# A minibinder for NADH-quinone oxidoreductase subunit C

Our target was subunit C of NADH-quinone oxidoreductase, part of respiratory complex I.

Target sequence: MLNLQPLLDQFQATTSQFRDNVRVVVAADKAHALLTTLKEQHGFDMLVDITAVDYLEYEGATDRFGVVYCVLSTETGERLVVKTHVNEPNPTLPTATNLWRGADWMEREVFDMFGITFAGHPDLRRILMPEEFTSYPLRKDYPLKGRGERHNFPVITRSES

The site spanned a sheet, a helical stretch and neighbouring loops, mixing hydrophobic patches with charged residues. Facing it was an 83-residue binder of three helices.

Starting binder: MSELKEKLKKLKKKQKELKEIIEKDPDNIKLRIEFVKVYFEVRFLLFILVFGPISDKEYREMFISRYKQRPKVLKILKELEES

The predicted pose of the binder on its target:
Amino acid sequence: MLNLQPLLDQFQATTSQFRDNVRVVVAADKAHALLTTLKEQHGFDMLVDITAVDYLEYEGATDRFGVVYCVLSTETGERLVVKTHVNEPNPTLPTATNLWRGADWMEREVFDMFGITFAGHPDLRRILMPEEFTSYPLRKDYPLKGRGERHNFPVITRSES
Amino acid sequence: MSELKEKLKKLKKKQKELKEIIEKDPDNIKLRIEFVKVYFEVRFLLFILVFGPISDKEYREMFISRYKQRPKVLKILKELEES
């Protein structure tokens, strides 16, 4: 089984554990190196999911966004959740597409929904919303930030053609 | 179990077909709604089949949270279609 302590020490990461579910929290500037180490040195060959959480209005939160990577070793069956945090105005992480091809659409989804960018992604563009959509629909302040206005909906009055 | 894997295979094929169609007709919101529905179903099934066997509250909470995001996205697309 993976001994996490060397990884926690190397990347100044913390852990929380509930039985067979281990979560590692790491600073954004060390997250890609941690993920690379997991893939290349510890056999986590499968990326199951990338998702994000908007912590706006969460009591006690000090960061705006959490980004969560769920990775699996197909050989050992070990599962690991890696979480990092990014903030406005330019929430950005290095792309994981160089580690797992499955990151391609998952990063596009996170970008499309939250406006978090992934530096080095080969084709970072919306995947769910139309290309011309300018808002980030899963942000907590989405209705207030429609197309840049507090309460203006993007097409209500100007699309009456 | 094998029913879920077979369903996932069929949905992945549908996802690919819809993706190709909306790339050729990117302003068709109705087709985009179909793609988004299939997209989220594929993501949920893949998660259940691969990550879900470790039965625990944390993975169930991640699944429930992701499932709740689907109605929000679809509602916005439906509003775009109606405008």

Every structure and effect here came from comparing computer predictions, and none was measured. Each round edited the baseline, meaning the best design up to that point.

## Helix 3 and the target's sheet

We began with Ser65Leu, and computed binding went up. The binder's serine had made no steady contact, whereas leucine rested against the target's Val53. That added hydrophobic contact probably outweighed the loss of a salt bridge from binder Arg43 to target Glu109. Leu65 joined the baseline.

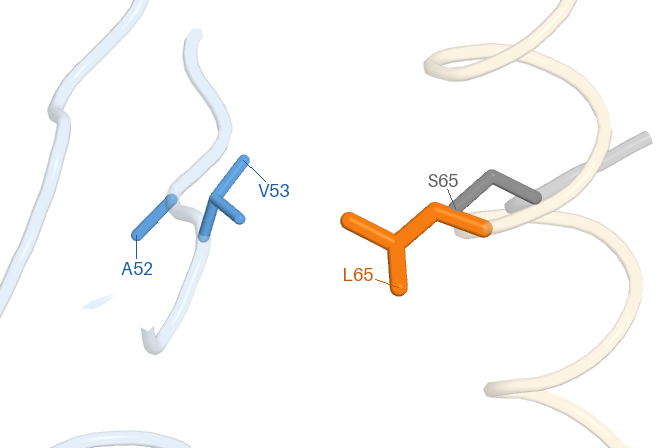
Ser65Leu near target Ala52 and Val53, with the old side chain gray, the new one orange and target residues blue. Only one of the repeated predictions is pictured each time, with dashes for its possible hydrogen bonds; the description keeps to bonds found in a majority of the models.

Next came Glu58Ser, which left computed binding about level. Glutamate had formed a salt bridge with the target's Arg23, while serine hydrogen-bonded to its Asn21, perhaps an even trade. The baseline kept glutamate.

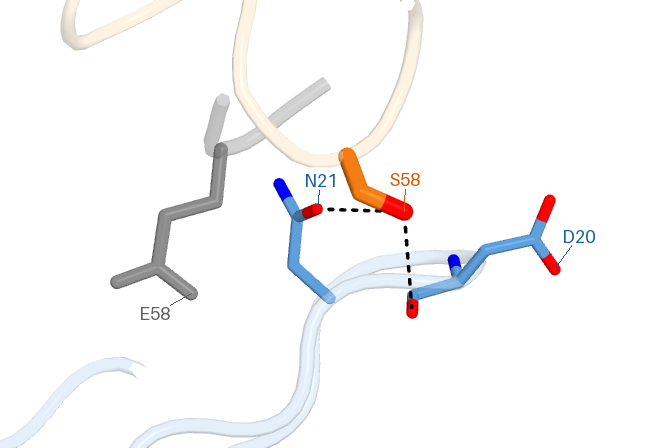
Glu58Ser near target Asp20 and Asn21, with the old binder laid onto the new pose.

Reversing the charge with Glu58Arg also made little difference to computed binding, and was not kept. Arginine only grazed the target's Asp20 and Asn21, so the bridge to Arg23 seemed dispensable even without a firm replacement.

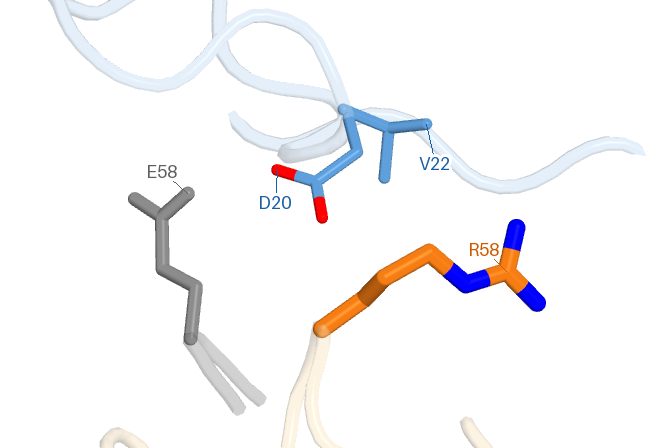
Glu58Arg near target Asp20 and Val22, with the old binder laid onto the new pose.

## Helix 2 and the loop that follows it

With Arg32Ile, computed binding went down, and the edit was dropped. Arginine had hydrogen-bonded to the backbone of target Leu128 and lain along Leu128, Met129 and Pro130. Isoleucine, shorter and without a side-chain donor, reached only Pro130, suggesting that this loop suited a long, polar-tipped partner.

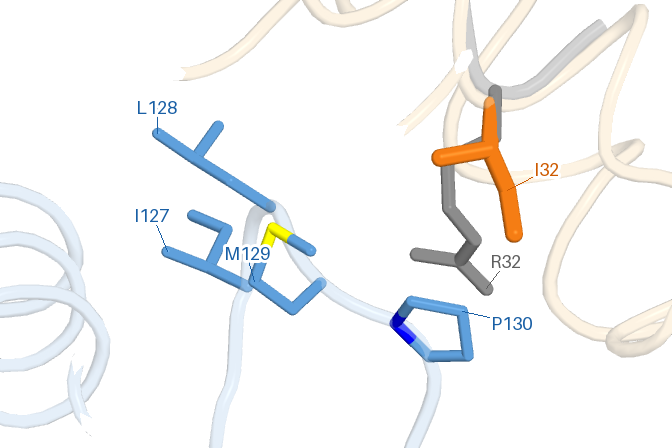
Arg32Ile beside target Ile127, Leu128, Met129 and Pro130.

Ile54Phe, in the binder's loop, raised computed binding and entered the baseline. Isoleucine had brushed the target's Asn21 and Arg79, yet phenylalanine made no steady target contact at all. The contacts did not explain the gain.

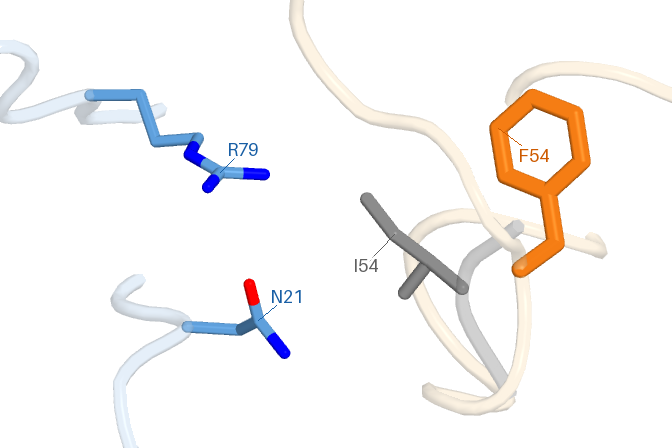
Ile54Phe with target Asn21 and Arg79.

After Leu46Met, computed binding hardly moved. The binder's leucine had nestled against target Met46 and Val48, and methionine met both more loosely. This hydrophobic contact apparently tolerated some slack, and leucine stayed.

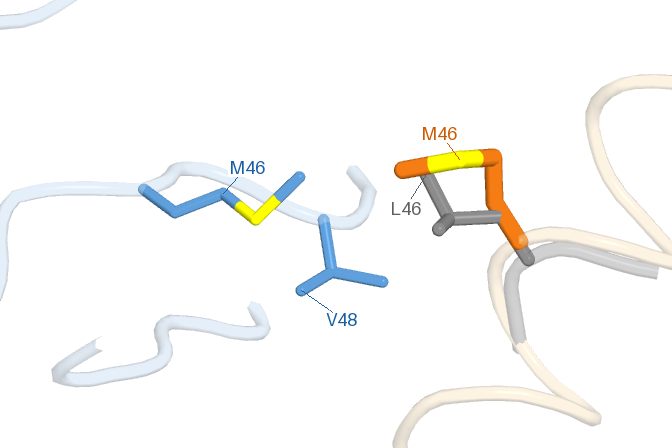
The binder's Leu46Met beside target Met46 and Val48.

## Around the target's Trp105 and across to the sheet

The next round combined Lys19Tyr/Ser55Glu, and computed binding rose. Lysine had touched the target's Trp105 while holding a positive charge close to its Arg108 and Arg125. Tyrosine kept the Trp105 contact, added Ile127 and hydrogen-bonded to both arginines.

Meanwhile, Glu55 formed a salt bridge with target Arg19 where serine had had no steady partner, and binder Asp56 and Tyr59 gained contacts with target Arg23. Both edits plausibly suited these positively charged surroundings, though this round could not divide the credit. Both were carried forward.

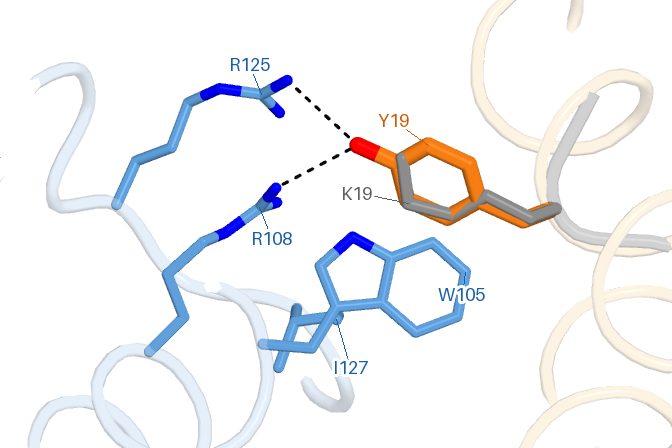
Lys19Tyr among target Trp105, Arg108, Arg125 and Ile127.

Tyr39Phe left computed binding essentially unchanged. Removing the hydroxyl cost a hydrogen bond to target Glu109, but the ring still lay against Trp105, Glu109 and Leu128. The ring therefore seemed to matter more than the bond. The baseline retained tyrosine.

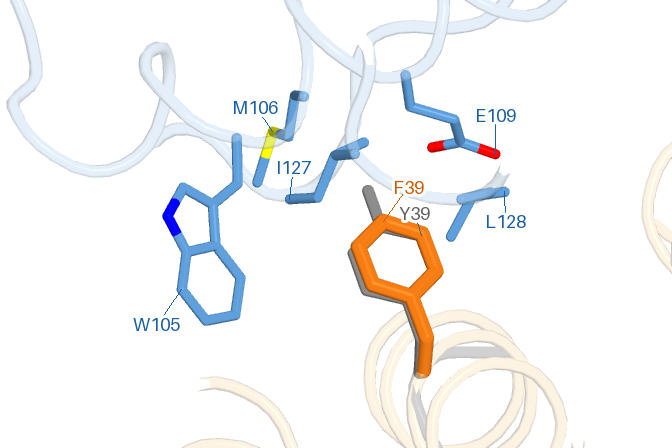
Tyr39Phe with target Trp105, Met106, Glu109, Ile127 and Leu128.

## The hydrophobic patches

Phe51Leu/Ile76Phe sent computed binding sharply down. The binder's Phe51 had covered target Val48, Cys70, Arg79 and Val81, whereas leucine only skimmed Thr51, Val68 and Val81. At position 76, phenylalanine kept the target's Met129 and Phe133 but lost Pro137 and Tyr142. The whole binder shifted, and either edit could have been responsible. Neither was kept.

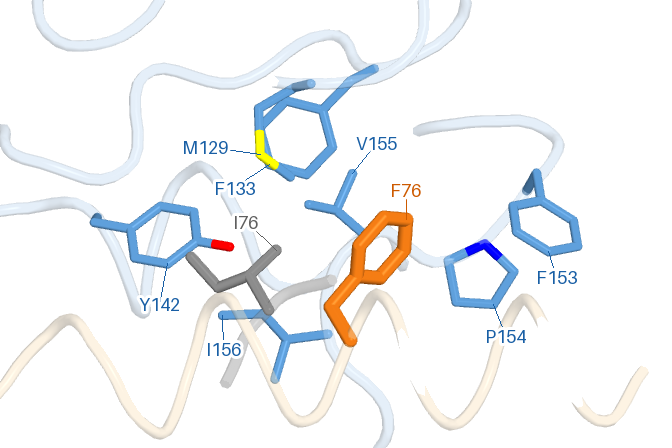
Ile76Phe with target Met129, Phe133, Tyr142 and the stretch from Phe153 to Ile156.

Phe51Met, tried alone, lowered computed binding and was set aside. Methionine still met target Cys70 and Arg79, and its backbone hydrogen-bonded to Arg79, but the Val48 and Val81 contacts were gone. Together with the leucine result, this suggested that a broad ring covered the sheet better than an aliphatic chain.

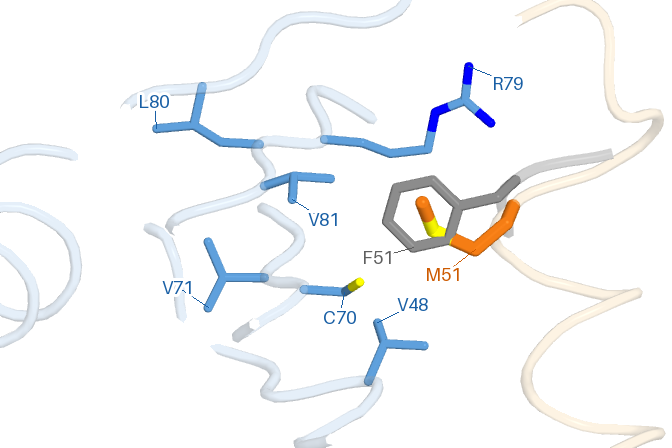
Phe51Met against target Val48, Cys70, Val71, Arg79, Leu80 and Val81.

Computed binding held steady with Leu65Ile/Leu80Met, so the baseline stood. Isoleucine lost the contact with target Val53, while methionine preserved leucine's contacts with target Pro130 and Phe133. Unless the edits offset each other, the Val53 contact was less essential than the first round had implied.

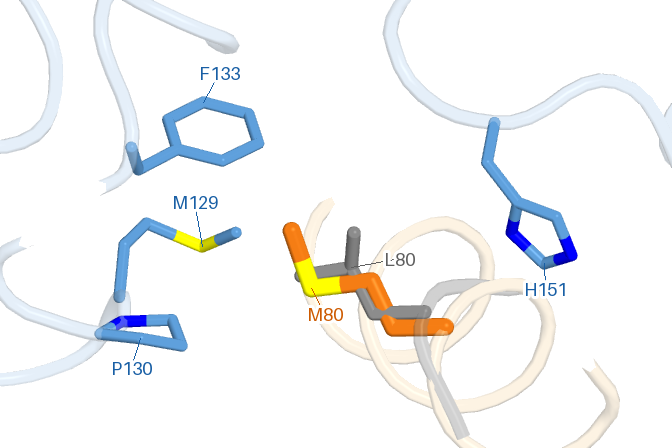
Leu80Met near target Met129, Pro130, Phe133 and His151.

## The connecting loop and the flanking helices

Gly52Leu brought computed binding down, and glycine stayed. It had lightly touched target Arg79, while leucine found no steady partner. Binder Asp56 and Tyr59 also lost contacts with target Phe18 and the Val22 backbone, respectively. Glycine allows backbone angles that other residues resist, so the loop may have needed it for shape.

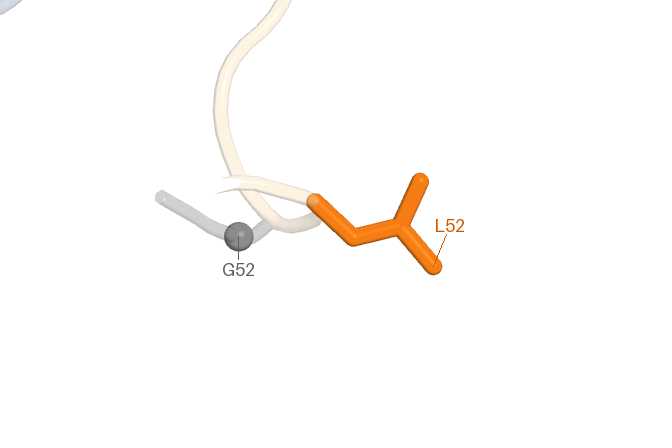
Gly52Leu, with no target residue close enough to be drawn.

In helix 1, Ile22Met had no appreciable effect on computed binding and was not adopted. Both side chains merely brushed target Ile127, as one might expect at the rim of an interface.

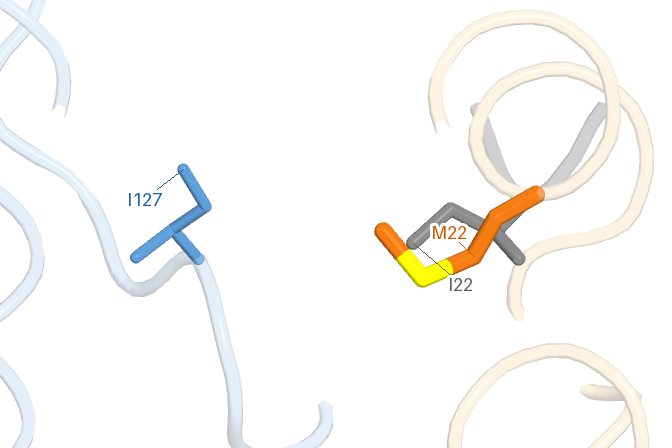
Ile22Met beside target Ile127.

With Arg32Lys/Phe35Tyr, computed binding fell steeply. Lysine preserved the hydrogen bond to the backbone of target Leu128 but lost Met129 and Pro130. Tyrosine gained a hydrogen bond to target Trp105 and gave up Ile127, while binder Tyr39 lost Leu128. Hydrogen bonds apparently could not make up for the thinner packing, though neither edit could be blamed alone. The pair was discarded.

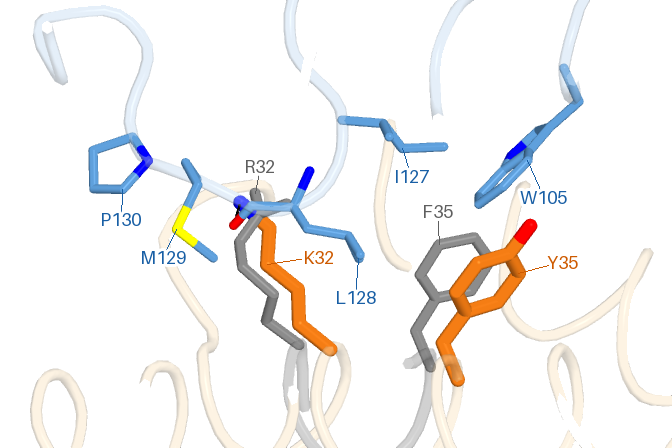
Arg32Lys/Phe35Tyr with target Trp105, Ile127, Leu128, Met129 and Pro130.

Glu58Tyr left computed binding about where it was. The ring lay against target Arg23 and Val81, replacing the salt bridge with packing. Small, positive and aromatic residues had now all been tolerated here, and glutamate remained.

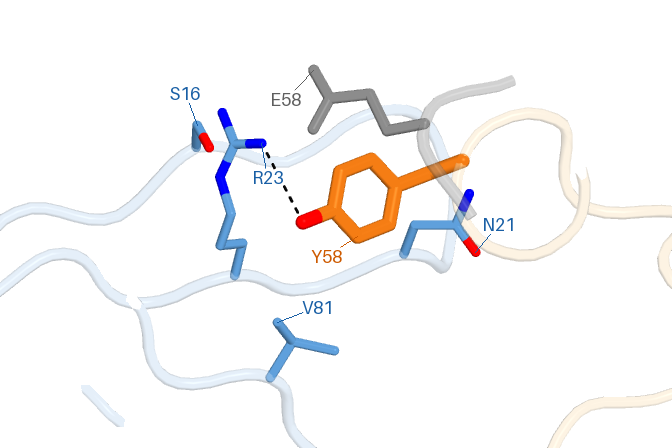
Glu58Tyr near target Ser16, Asn21, Arg23 and Val81.

Computed binding dropped with Asp56Gly, which was rejected. Aspartate had touched target Phe18, hydrogen-bonded to Asn21 and formed a salt bridge with Arg23. Glycine kept only faint contact with the first two. Unlike its neighbour Glu58, the binder's Asp56 appeared to be a real anchor.

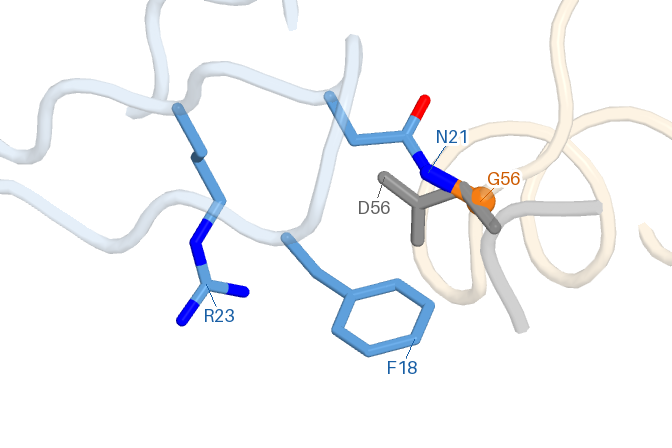
Asp56Gly with target Phe18, Asn21 and Arg23.

Glu55Phe reduced computed binding, so glutamate stayed. Its salt bridge to target Arg19 disappeared, and the ring found no steady contact. Since serine had also lacked a partner here, charge seemed more useful than bulk, which supported a role for Glu55 in the earlier paired gain.

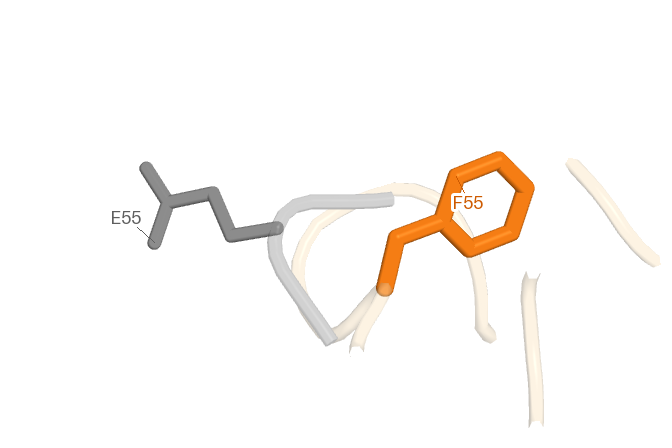
Glu55Phe, with the old binder laid onto the new pose and no target residue close enough to be drawn.

Under Tyr39Lys/Val50Asn, computed binding went down by a wide margin. Lysine formed salt bridges with target Asp49 and Glu109 but abandoned Trp105 and Leu128. Valine had sat against target Val48 and Leu72, with a backbone hydrogen bond to Arg79, whereas asparagine made only glancing contacts. The binder shifted, and its Phe35 left target Trp105. Making both hydrophobic contacts polar probably cost more than the bridges returned, though the two effects were not separated. Neither edit was retained.

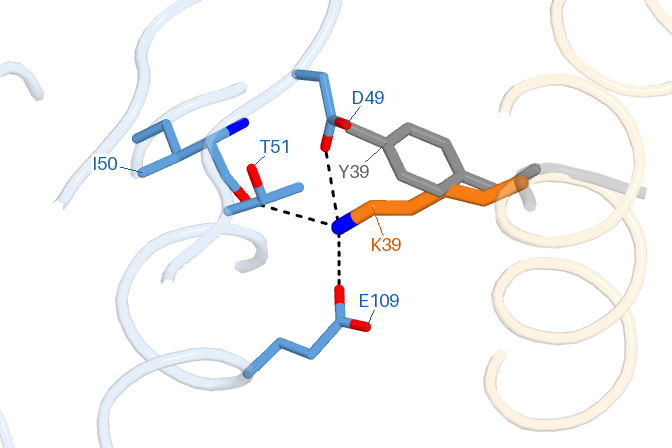
Tyr39Lys near target Asp49, Ile50, Thr51 and Glu109, with the old binder laid onto the new pose.

## The whole interface

The best design carried Lys19Tyr/Ile54Phe/Ser55Glu/Leu65 in place of the original residues, the leucine replacing Ser65. Its computed binding was far above that of the start, and its interface was predicted with confidence.

Final binder: MSELKEKLKKLKKKQKELYEIIEKDPDNIKLRIEFVKVYFEVRFLLFILVFGPFEDKEYREMFILRYKQRPKVLKILKELEES

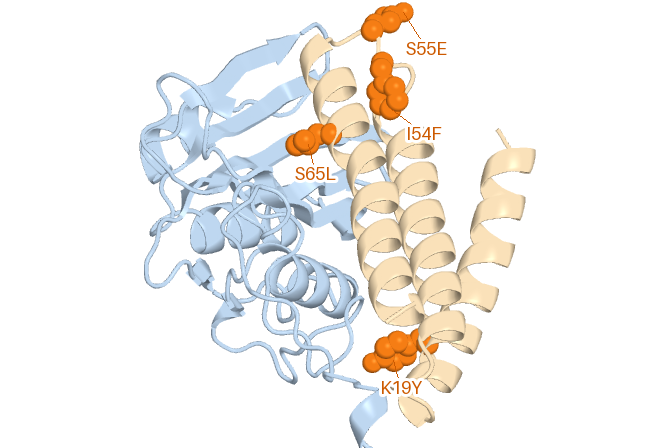
The final complex, with the target pale blue, the binder pale orange and side chains that differ from the start as orange spheres.

So what did this target want? The predictions favored broad hydrophobic coverage, with binder Phe51 and Val50 on the sheet around target Val48, and rings at binder positions 35 and 39 against target Trp105 and Leu128. Binder Arg32 supplied both reach and a hydrogen bond along the Leu128 loop, with Ile76 and Leu80 lying against target Phe133. The evidence for positions 35, 50 and 76 came only from paired edits.

Near the target's arginines, the predictions favored acids at binder positions 55 and 56 and, as part of a pair, tyrosine in place of lysine at 19. They also favored glycine at 52, phenylalanine at 54 for reasons unknown, and leucine over serine at 65. Position 58 was permissive, and conservative edits at 22, 46 and 80 were tolerated.

The predictions argued against replacing the ring at 51, shortening Arg32, putting bulk at 52, removing the loop's acids, or trading hydrophobic contacts for polar ones, even when new salt bridges formed.